Student: The target is ribosome association toxin RatA: MPQISRSALVPFSAKQMFELVNDVESYPAFLPGCSGTKILESSEQHMMASVDVSKAGIKKTFVTRNDLTDSSMIAMQLVDGPFSRLVGGWHFTELDAEACKVELKLDFEFTNGLVEAAFGKVFRDLTNNMVSAFTQRAREIYDF

The starting minibinder is: RRDRFALIFEIEEDDGRAKFRFRLELDNGRTFTFSFTVDAADPDTVEDLLEDLFLEFVRERRRQ

In silico complex, binder last:
């Protein structure tokens, strides 16, 4: 059972939502708790990116490798960060030509109990709210 | 396009029960939130029903 499991049914295509989520450089503009991002490597089939998470005086950075599948999946694996493991990702399931299901599932463990005590709430708040934040962002940029 | 909406849901499983909490977000910024609990054996069935209802509602609005 992943620790984070959130879904949304949205009136945007799977391609639209995939492209929005894969636009990692835009995250600081709308994603609460994300203070910065950096693309370290990029191709049509993968991305390696760093994400800065900060809130209430806590700041942590993690790096993931994201393997990309054809506007349907972004598989995330931990490269570096305050976790002993982080795995999961995004799935985009076409429901109609202009509607899809967006899913985020993450399974993670912090490096130790001290990191969890200092960072755990901030990270859980960020990830629990990501699907909603992306849904709202899609309404702003793909405007109907 | 201004008739779009989103249905956001989450599933929490605890002690053989699944709690669905979902929020209907309308394009005018209004939201409606409600929750219900089902036995954990049914969460996939509930998700399938939500998908079917969402699609029917979207298709009805697009027929206008």
């Amino acid at each position: 059972m992943p620790q984070i499991s959130r879904s949304a049914l949205v009136p945007f295509s799977a391609k639209q939502m995939f492209e929005l989520v894969n636009d990692v450089e835009s995250y600081p503009a709308f994603l609460p708790g994300c203070s910065g991002t950096k693309i370290l490597e990029s191709s049509e089939q993968h991305m390696m990116a760093s994400v800065d998470v900060s809130k209430a005086g806590i700041k942590k950075t993690f790096v993931t490798r994201n393997d990309l599948t054809d506007s349907s999946m972004i598989a995330m694996q931990l490269v570096d960060g305050p976790f002993s493991r982080l795995v999961g990702g995004w799935h985009f399931t076409e429901l109609d030509a202009e509607a899809c299901k967006v899913e985020l599932k993450l399974d993670f463990e912090f490096t130790n109990g001290l990191v969890e005590a200092a960072f755990g709430k901030v990270f859980r708040d960020l990830t629990n709210n990501m699907v909603s934040a992306f849904t709202q962002r899609a309404r702003e940029i793909y405007d109907f | 396009r201004r008739d779009r909406f989103a249905l956001i849901f989450e599933i929490e499983e605890d002690d053989g029960r699944a709690k669905f909490r979902f929020r209907l977000e309308l394009d005018n910024g209004r939201t409606f939130t409600f929750s219900f609990t089902v036995d954990a054996a049914d969460p996939d069935t509930v998700e399938d029903l939500l998908e079917d209802l969402f699609l029917e509602f979207v298709r009805e609005r697009r027929r206008q």

Where do they meet?

Tutor: The binder's first strand pairs with the target's strand at Ser7 and Leu9. Its second strand reaches target helix residues Ser132 and Arg139, while its helix covers target Leu9 and Leu95 and forms salt bridges nearby. None of these binders has been made or assayed, so structures and binding effects alike are predictions.

Student: What does L50W/L55N do to the binder?

Tutor: Predicted affinity decreases sharply. In the binder's helix, Leu50 grazes target Leu9, and Leu55 rests against target Leu95 and Asp96. The variant cannot be placed reliably, so crowding by tryptophan and lost hydrophobic contact are only possibilities.

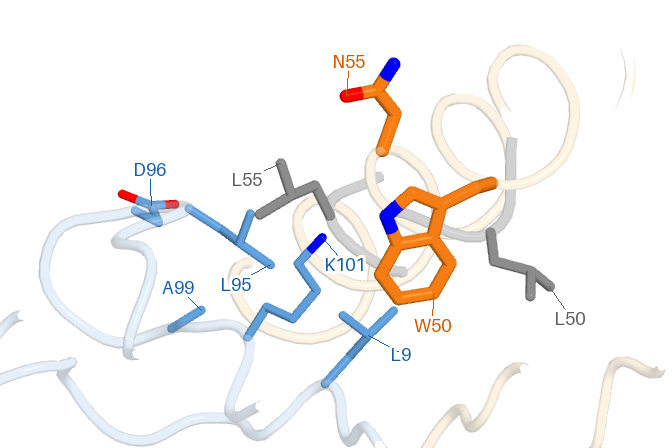
L50W/L55N laid onto the earlier pose near target Leu9, Leu95 and Asp96, with old side chains gray, new ones orange and target residues blue. The close-ups each come from a single predicted structure, whose polar contacts are dashed; the text goes by what most predictions agree on, which may be fewer bonds.

Student: And L26D, on the second strand?

Tutor: Predicted affinity is essentially unchanged. Either residue hydrogen-bonds to target Arg139 through its backbone, which may explain the tolerance, though binder Glu25 loses its salt bridge there.

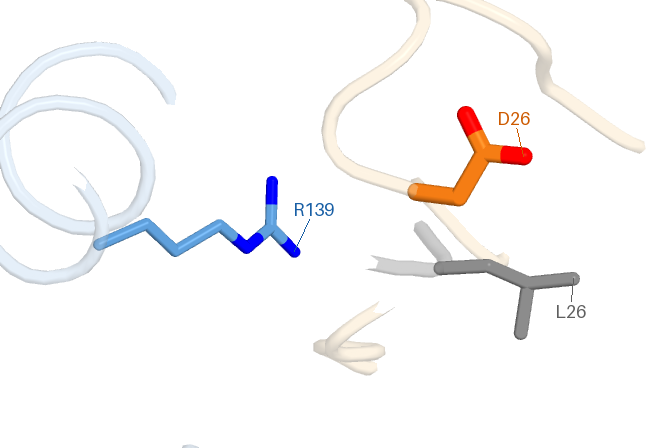
L26D beside target Arg139.

Student: What about R1M?

Tutor: Predicted affinity holds steady. Methionine lies against target Phe144 as arginine does, so this terminal charge seems dispensable. The starting design remains the incumbent, our best so far.

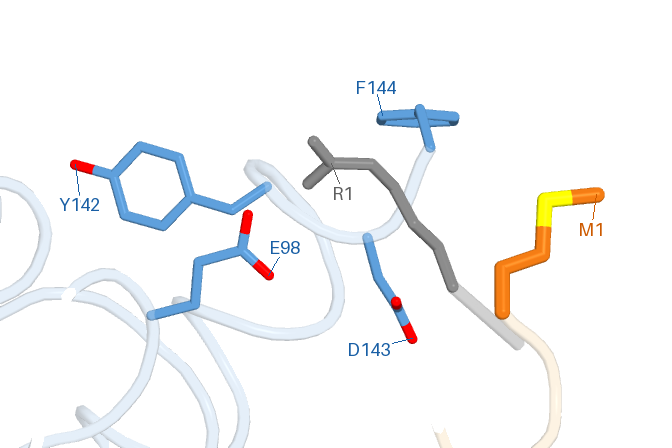
R1M near target Asp143 and Phe144.

Student: D27Y/L55F?

Tutor: Predicted affinity decreases. Binder loop residue Asp27 skims target Arg139, and Leu55 meets target Leu95 and Asp96. With both aromatic, the pose is too uncertain to show why.

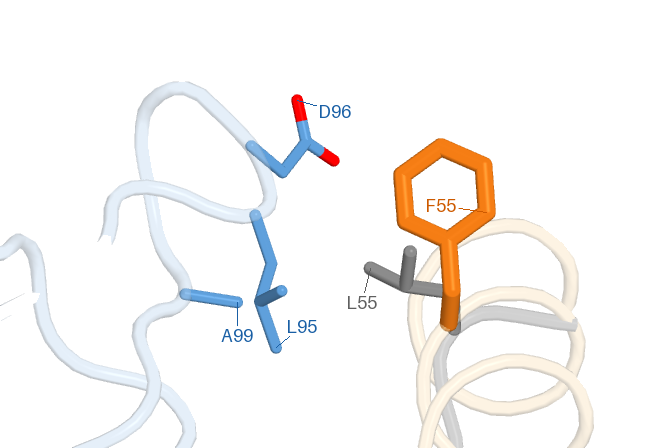
L55F near target Leu95, Asp96 and Ala99.

Student: How does A6L/E25I fare?

Tutor: Predicted affinity stays about level. On the first strand, leucine reaches target Pro11, Phe12 and Arg139, where alanine has only glancing contacts. Isoleucine touches Arg139 without glutamate's salt bridge, and binder Glu10 loses its bridge to target Arg6. Gains and losses may cancel.

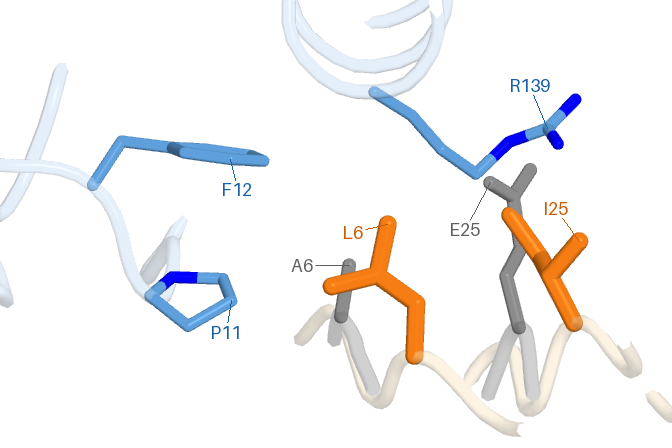
A6L/E25I near target Pro11, Phe12 and Arg139, with the old binder laid onto the new pose.

Student: F9Y, on the first strand?

Tutor: Predicted affinity increases, making this the incumbent. Both residues pair with target Ser7 through the backbone and lie against Ser7 and Leu9. A hydroxyl might suit this partly polar surface, but no new contact explains the gain.

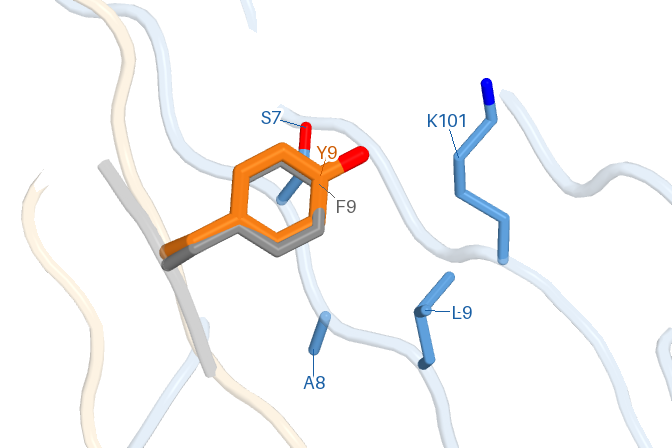
F9Y near target Ser7, Leu9 and Lys101.

Student: What happens with L50H?

Tutor: Predicted affinity decreases. Histidine, like leucine, only brushes target Leu9, so the contacts offer no explanation. A more polar residue may suit the binder's own core less well.

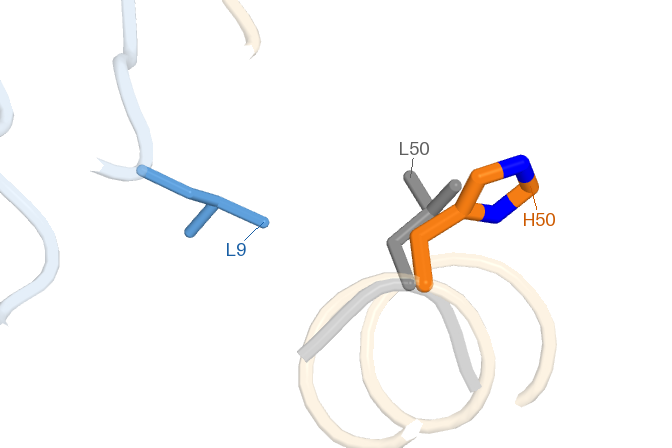
L50H beside target Leu9.

Student: And I8F/E10D?

Tutor: There is a large increase in predicted affinity, and both mutations join the incumbent. Isoleucine touches target Ala8 and Val131; phenylalanine also reaches Ser132 and Thr135, plausibly filling the space between the target's strand and helix. Aspartate keeps glutamate's salt bridge to target Arg6, and binder Arg4 gains a backbone hydrogen bond to target Arg139 despite their like charges. The mutations' separate shares are unknown.

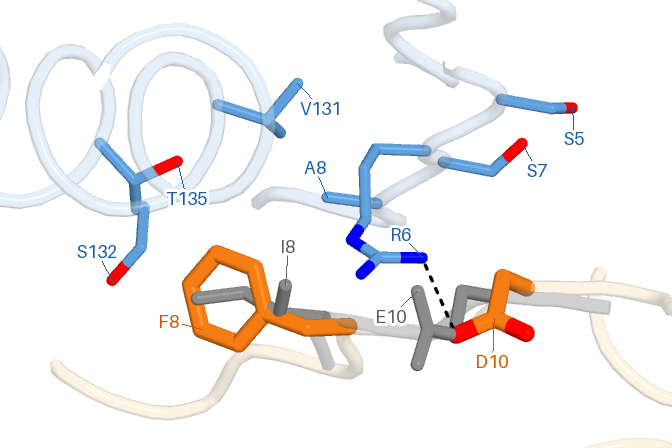
I8F/E10D near target Arg6, Ala8, Val131, Ser132 and Thr135.

Student: R23W?

Tutor: Predicted affinity decreases steeply. Arginine hydrogen-bonds from the second strand to target Ser132, whereas tryptophan leans on target Arg6 instead. The ring apparently cannot replace that polar link.

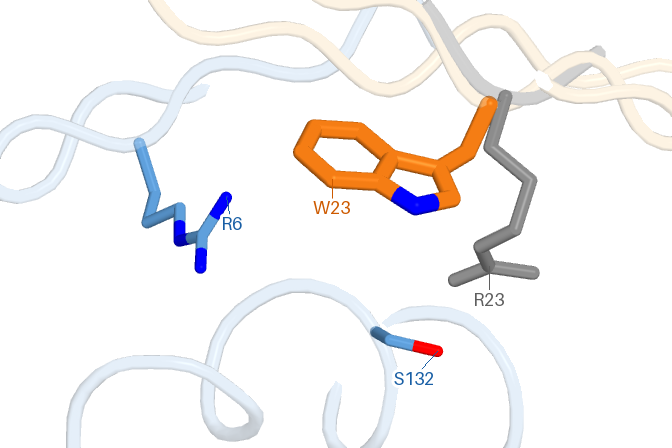
R23W near target Arg6 and Ser132.

Student: What about L7Y/E25K?

Tutor: Predicted affinity decreases substantially. Leu7 pairs backbones with target Leu9 and nestles against it, while tyrosine keeps only faint contact. Lysine forfeits the salt bridge to target Arg139 and brings a like charge. Earlier variants tolerate losing that bridge, so disrupted pairing or repulsion seems likelier to matter.

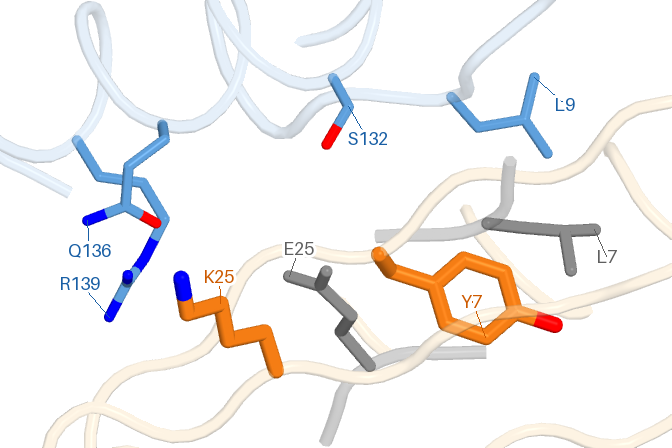
L7Y/E25K near target Leu9, Gln136 and Arg139.

Student: Does F8W change anything?

Tutor: It brings a large decrease in predicted affinity. Tryptophan retains phenylalanine's contacts and adds a hydrogen bond to target Thr135, so contacts alone don't explain this. The bigger ring may fit poorly.

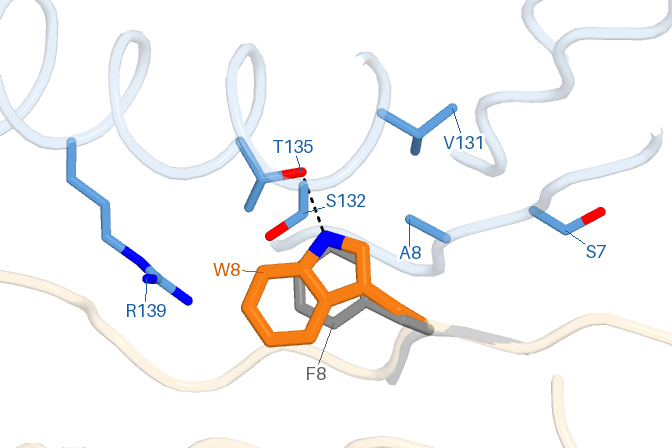
F8W near target Ala8, Val131, Ser132 and Thr135.

Student: L7F/L55F?

Tutor: Predicted affinity decreases. Phe7 preserves the pairing with target Leu9, but Phe55 loses leucine's contact with target Leu95, and binder Arg59 loses its salt bridge to target Asp96. Extra bulk may shift the helix, though either mutation could be responsible.

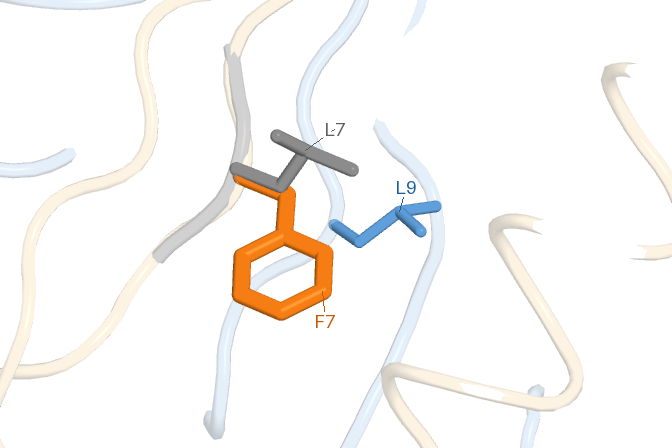
L7F beside target Leu9.

Student: And D10E/E51V?

Tutor: Predicted affinity decreases here too. Glu10 still bridges to target Arg6, with less packing. In the helix, valine keeps Glu51's contacts with target Leu9 and Leu95 but cannot form its salt bridge to target Lys101, a plausible cost.

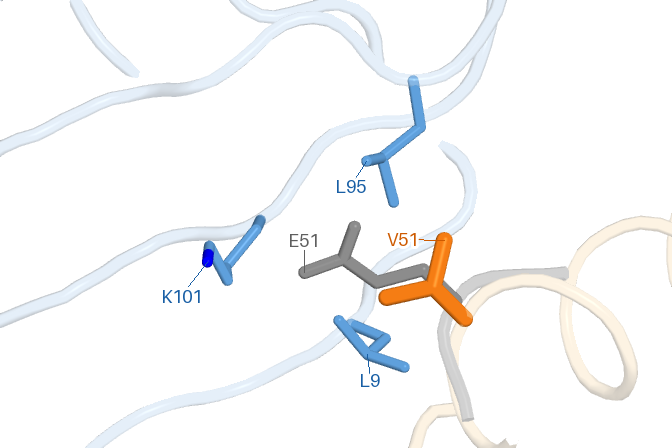
E51V near target Leu9, Leu95 and Lys101.

Student: How about D10P/R62G?

Tutor: The decrease in predicted affinity is large. Proline gives up the salt bridge to target Arg6 and generally suits strands poorly. Glycine removes the helix's links from Arg62 to target Pro11 and Glu98, and binder Arg4 also lets go of target Arg139.

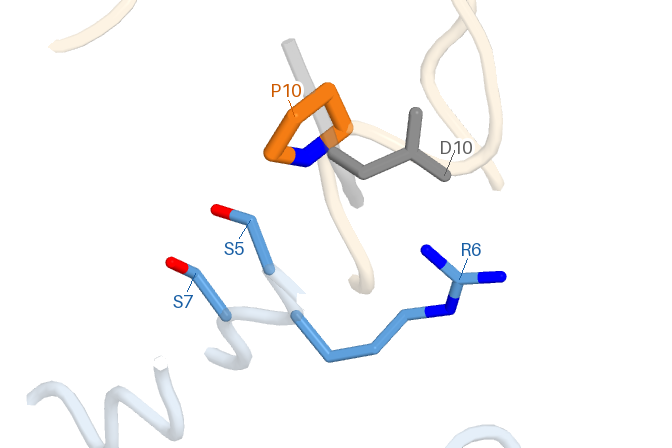
D10P near target Ser5, Arg6 and Ser7.

Student: F8E/D10E?

Tutor: Predicted affinity decreases greatly. Glu10 maintains the bridge to target Arg6. Glu8 hydrogen-bonds to target Ser132 but loses the ring's contacts with Val131 and Thr135, suggesting that a charge substitutes badly for hydrophobic packing here.

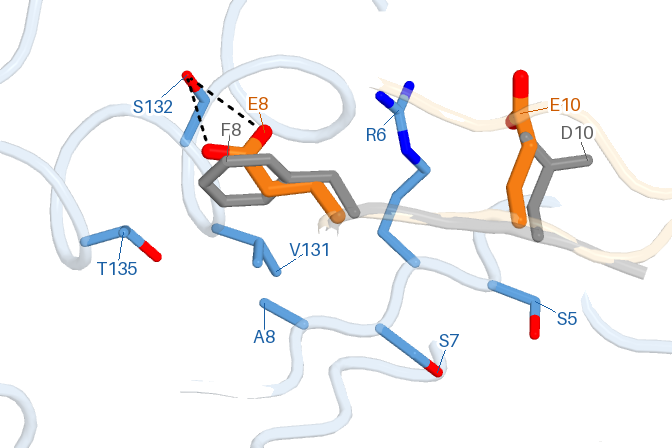
F8E/D10E near target Arg6, Ala8, Val131, Ser132 and Thr135.

Student: What does D3R/L50F do?

Tutor: Predicted affinity increases, and this becomes the incumbent. In the binder's opening loop, aspartate touches just target Pro11. Arginine hydrogen-bonds to the backbones of target Pro11 and Tyr142, contacts Phe12, and bonds to Asp143 through its own backbone. Phe50, like leucine, hardly reaches target Leu9. The contacts point toward Arg3, but neither mutation appears alone.

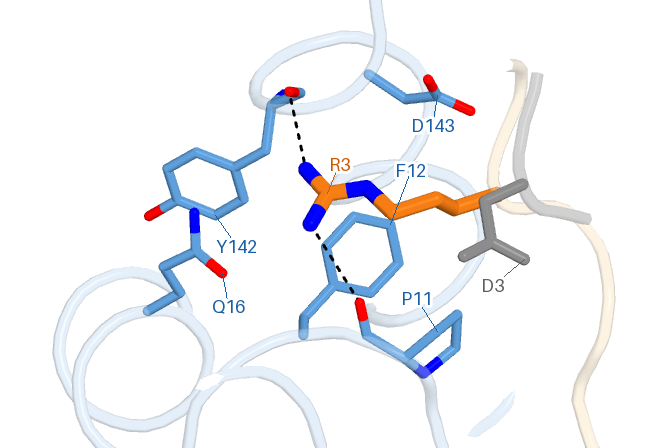
D3R near target Pro11, Phe12, Tyr142 and Asp143.

Student: Y9H/F50Y?

Tutor: Predicted affinity decreases markedly. His9 retains the pairing with target Ser7, and Tyr50 makes fuller contact with target Leu9, so local contacts don't account for it. Further away, binder Arg4 loses its hydrogen bond to target Arg139.

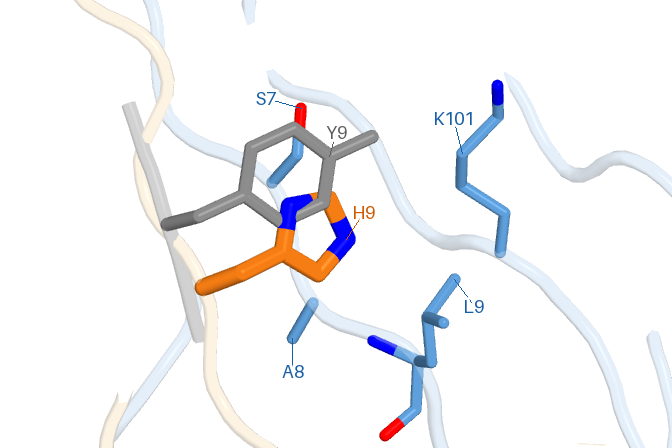
Y9H near target Ser7, Ala8 and Leu9.

Student: And F5Y/D10Y?

Tutor: Predicted affinity shows a large decrease. Loop position 5 stays marginal, grazing target Pro11 and now Phe144. Tyr10 exchanges the salt bridge to target Arg6 for a hydrogen bond to Ser132, while binder Arg3 loses target Pro11 and Phe12. Either loss could contribute.

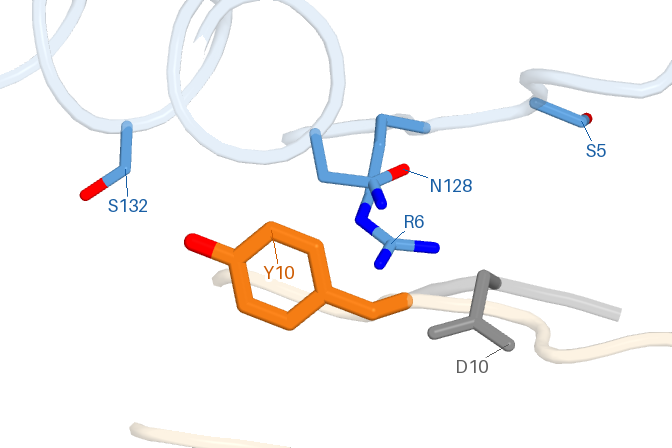
D10Y near target Arg6, Asn128 and Ser132.

Student: What about F8D?

Tutor: Predicted affinity decreases. Short, charged aspartate loses target Val131 and only skims Ala8, Ser132 and Thr135. As a lone mutation, it supports the value of phenylalanine's packing.

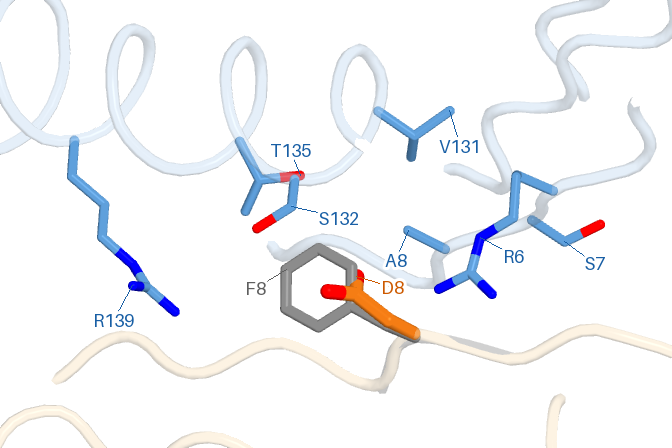
F8D near target Ala8, Val131, Ser132 and Thr135.

Student: Which design is best overall?

Tutor: The one carrying D3R/I8F/F9Y/E10D/L50F, with a confidently modelled interface and much higher predicted affinity than the start: RRRRFALFYDIEEDDGRAKFRFRLELDNGRTFTFSFTVDAADPDTVEDLFEDLFLEFVRERRRQ

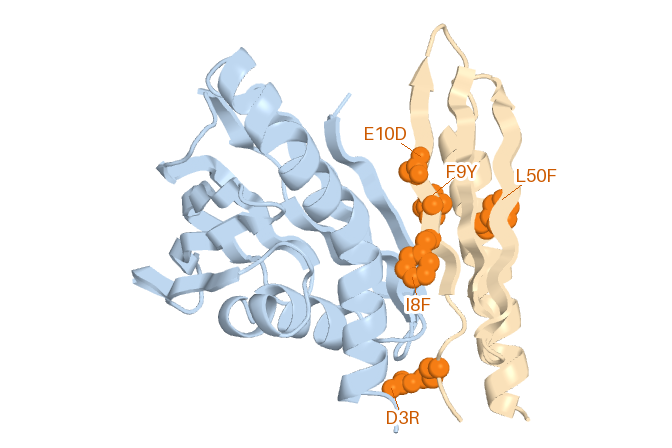
The final complex, with the target pale blue, the binder pale orange and side chains that differ from the start as orange spheres.

Student: So what does RatA want from a binder?

Tutor: The predictions favor a strand paired with target Ser7 and Leu9, carrying Leu7, Phe8 and Tyr9. Position 8 appears to need a moderately sized hydrophobic ring against target Ala8, Val131, Ser132 and Thr135. Around that strand, they favor an acid at position 10 for target Arg6, Arg23 for target Ser132, and probably Arg3 for the backbone at target Pro11 and Tyr142.

On the helix, the favored design keeps Phe54 against target Leu9 to Pro11, Leu55 against target Leu95, Glu51 facing target Lys101, and Arg59 and Arg62 facing the acidic patch at target Asp96 and Glu98. Much of that evidence comes from paired mutations or from contacts alone.

The predictions disfavor tryptophan or acids at binder position 8, tryptophan at 23 and histidine at 50. Less certainly, they argue against replacing Leu7 or Leu55, or removing the charges at 10, 51 and 62.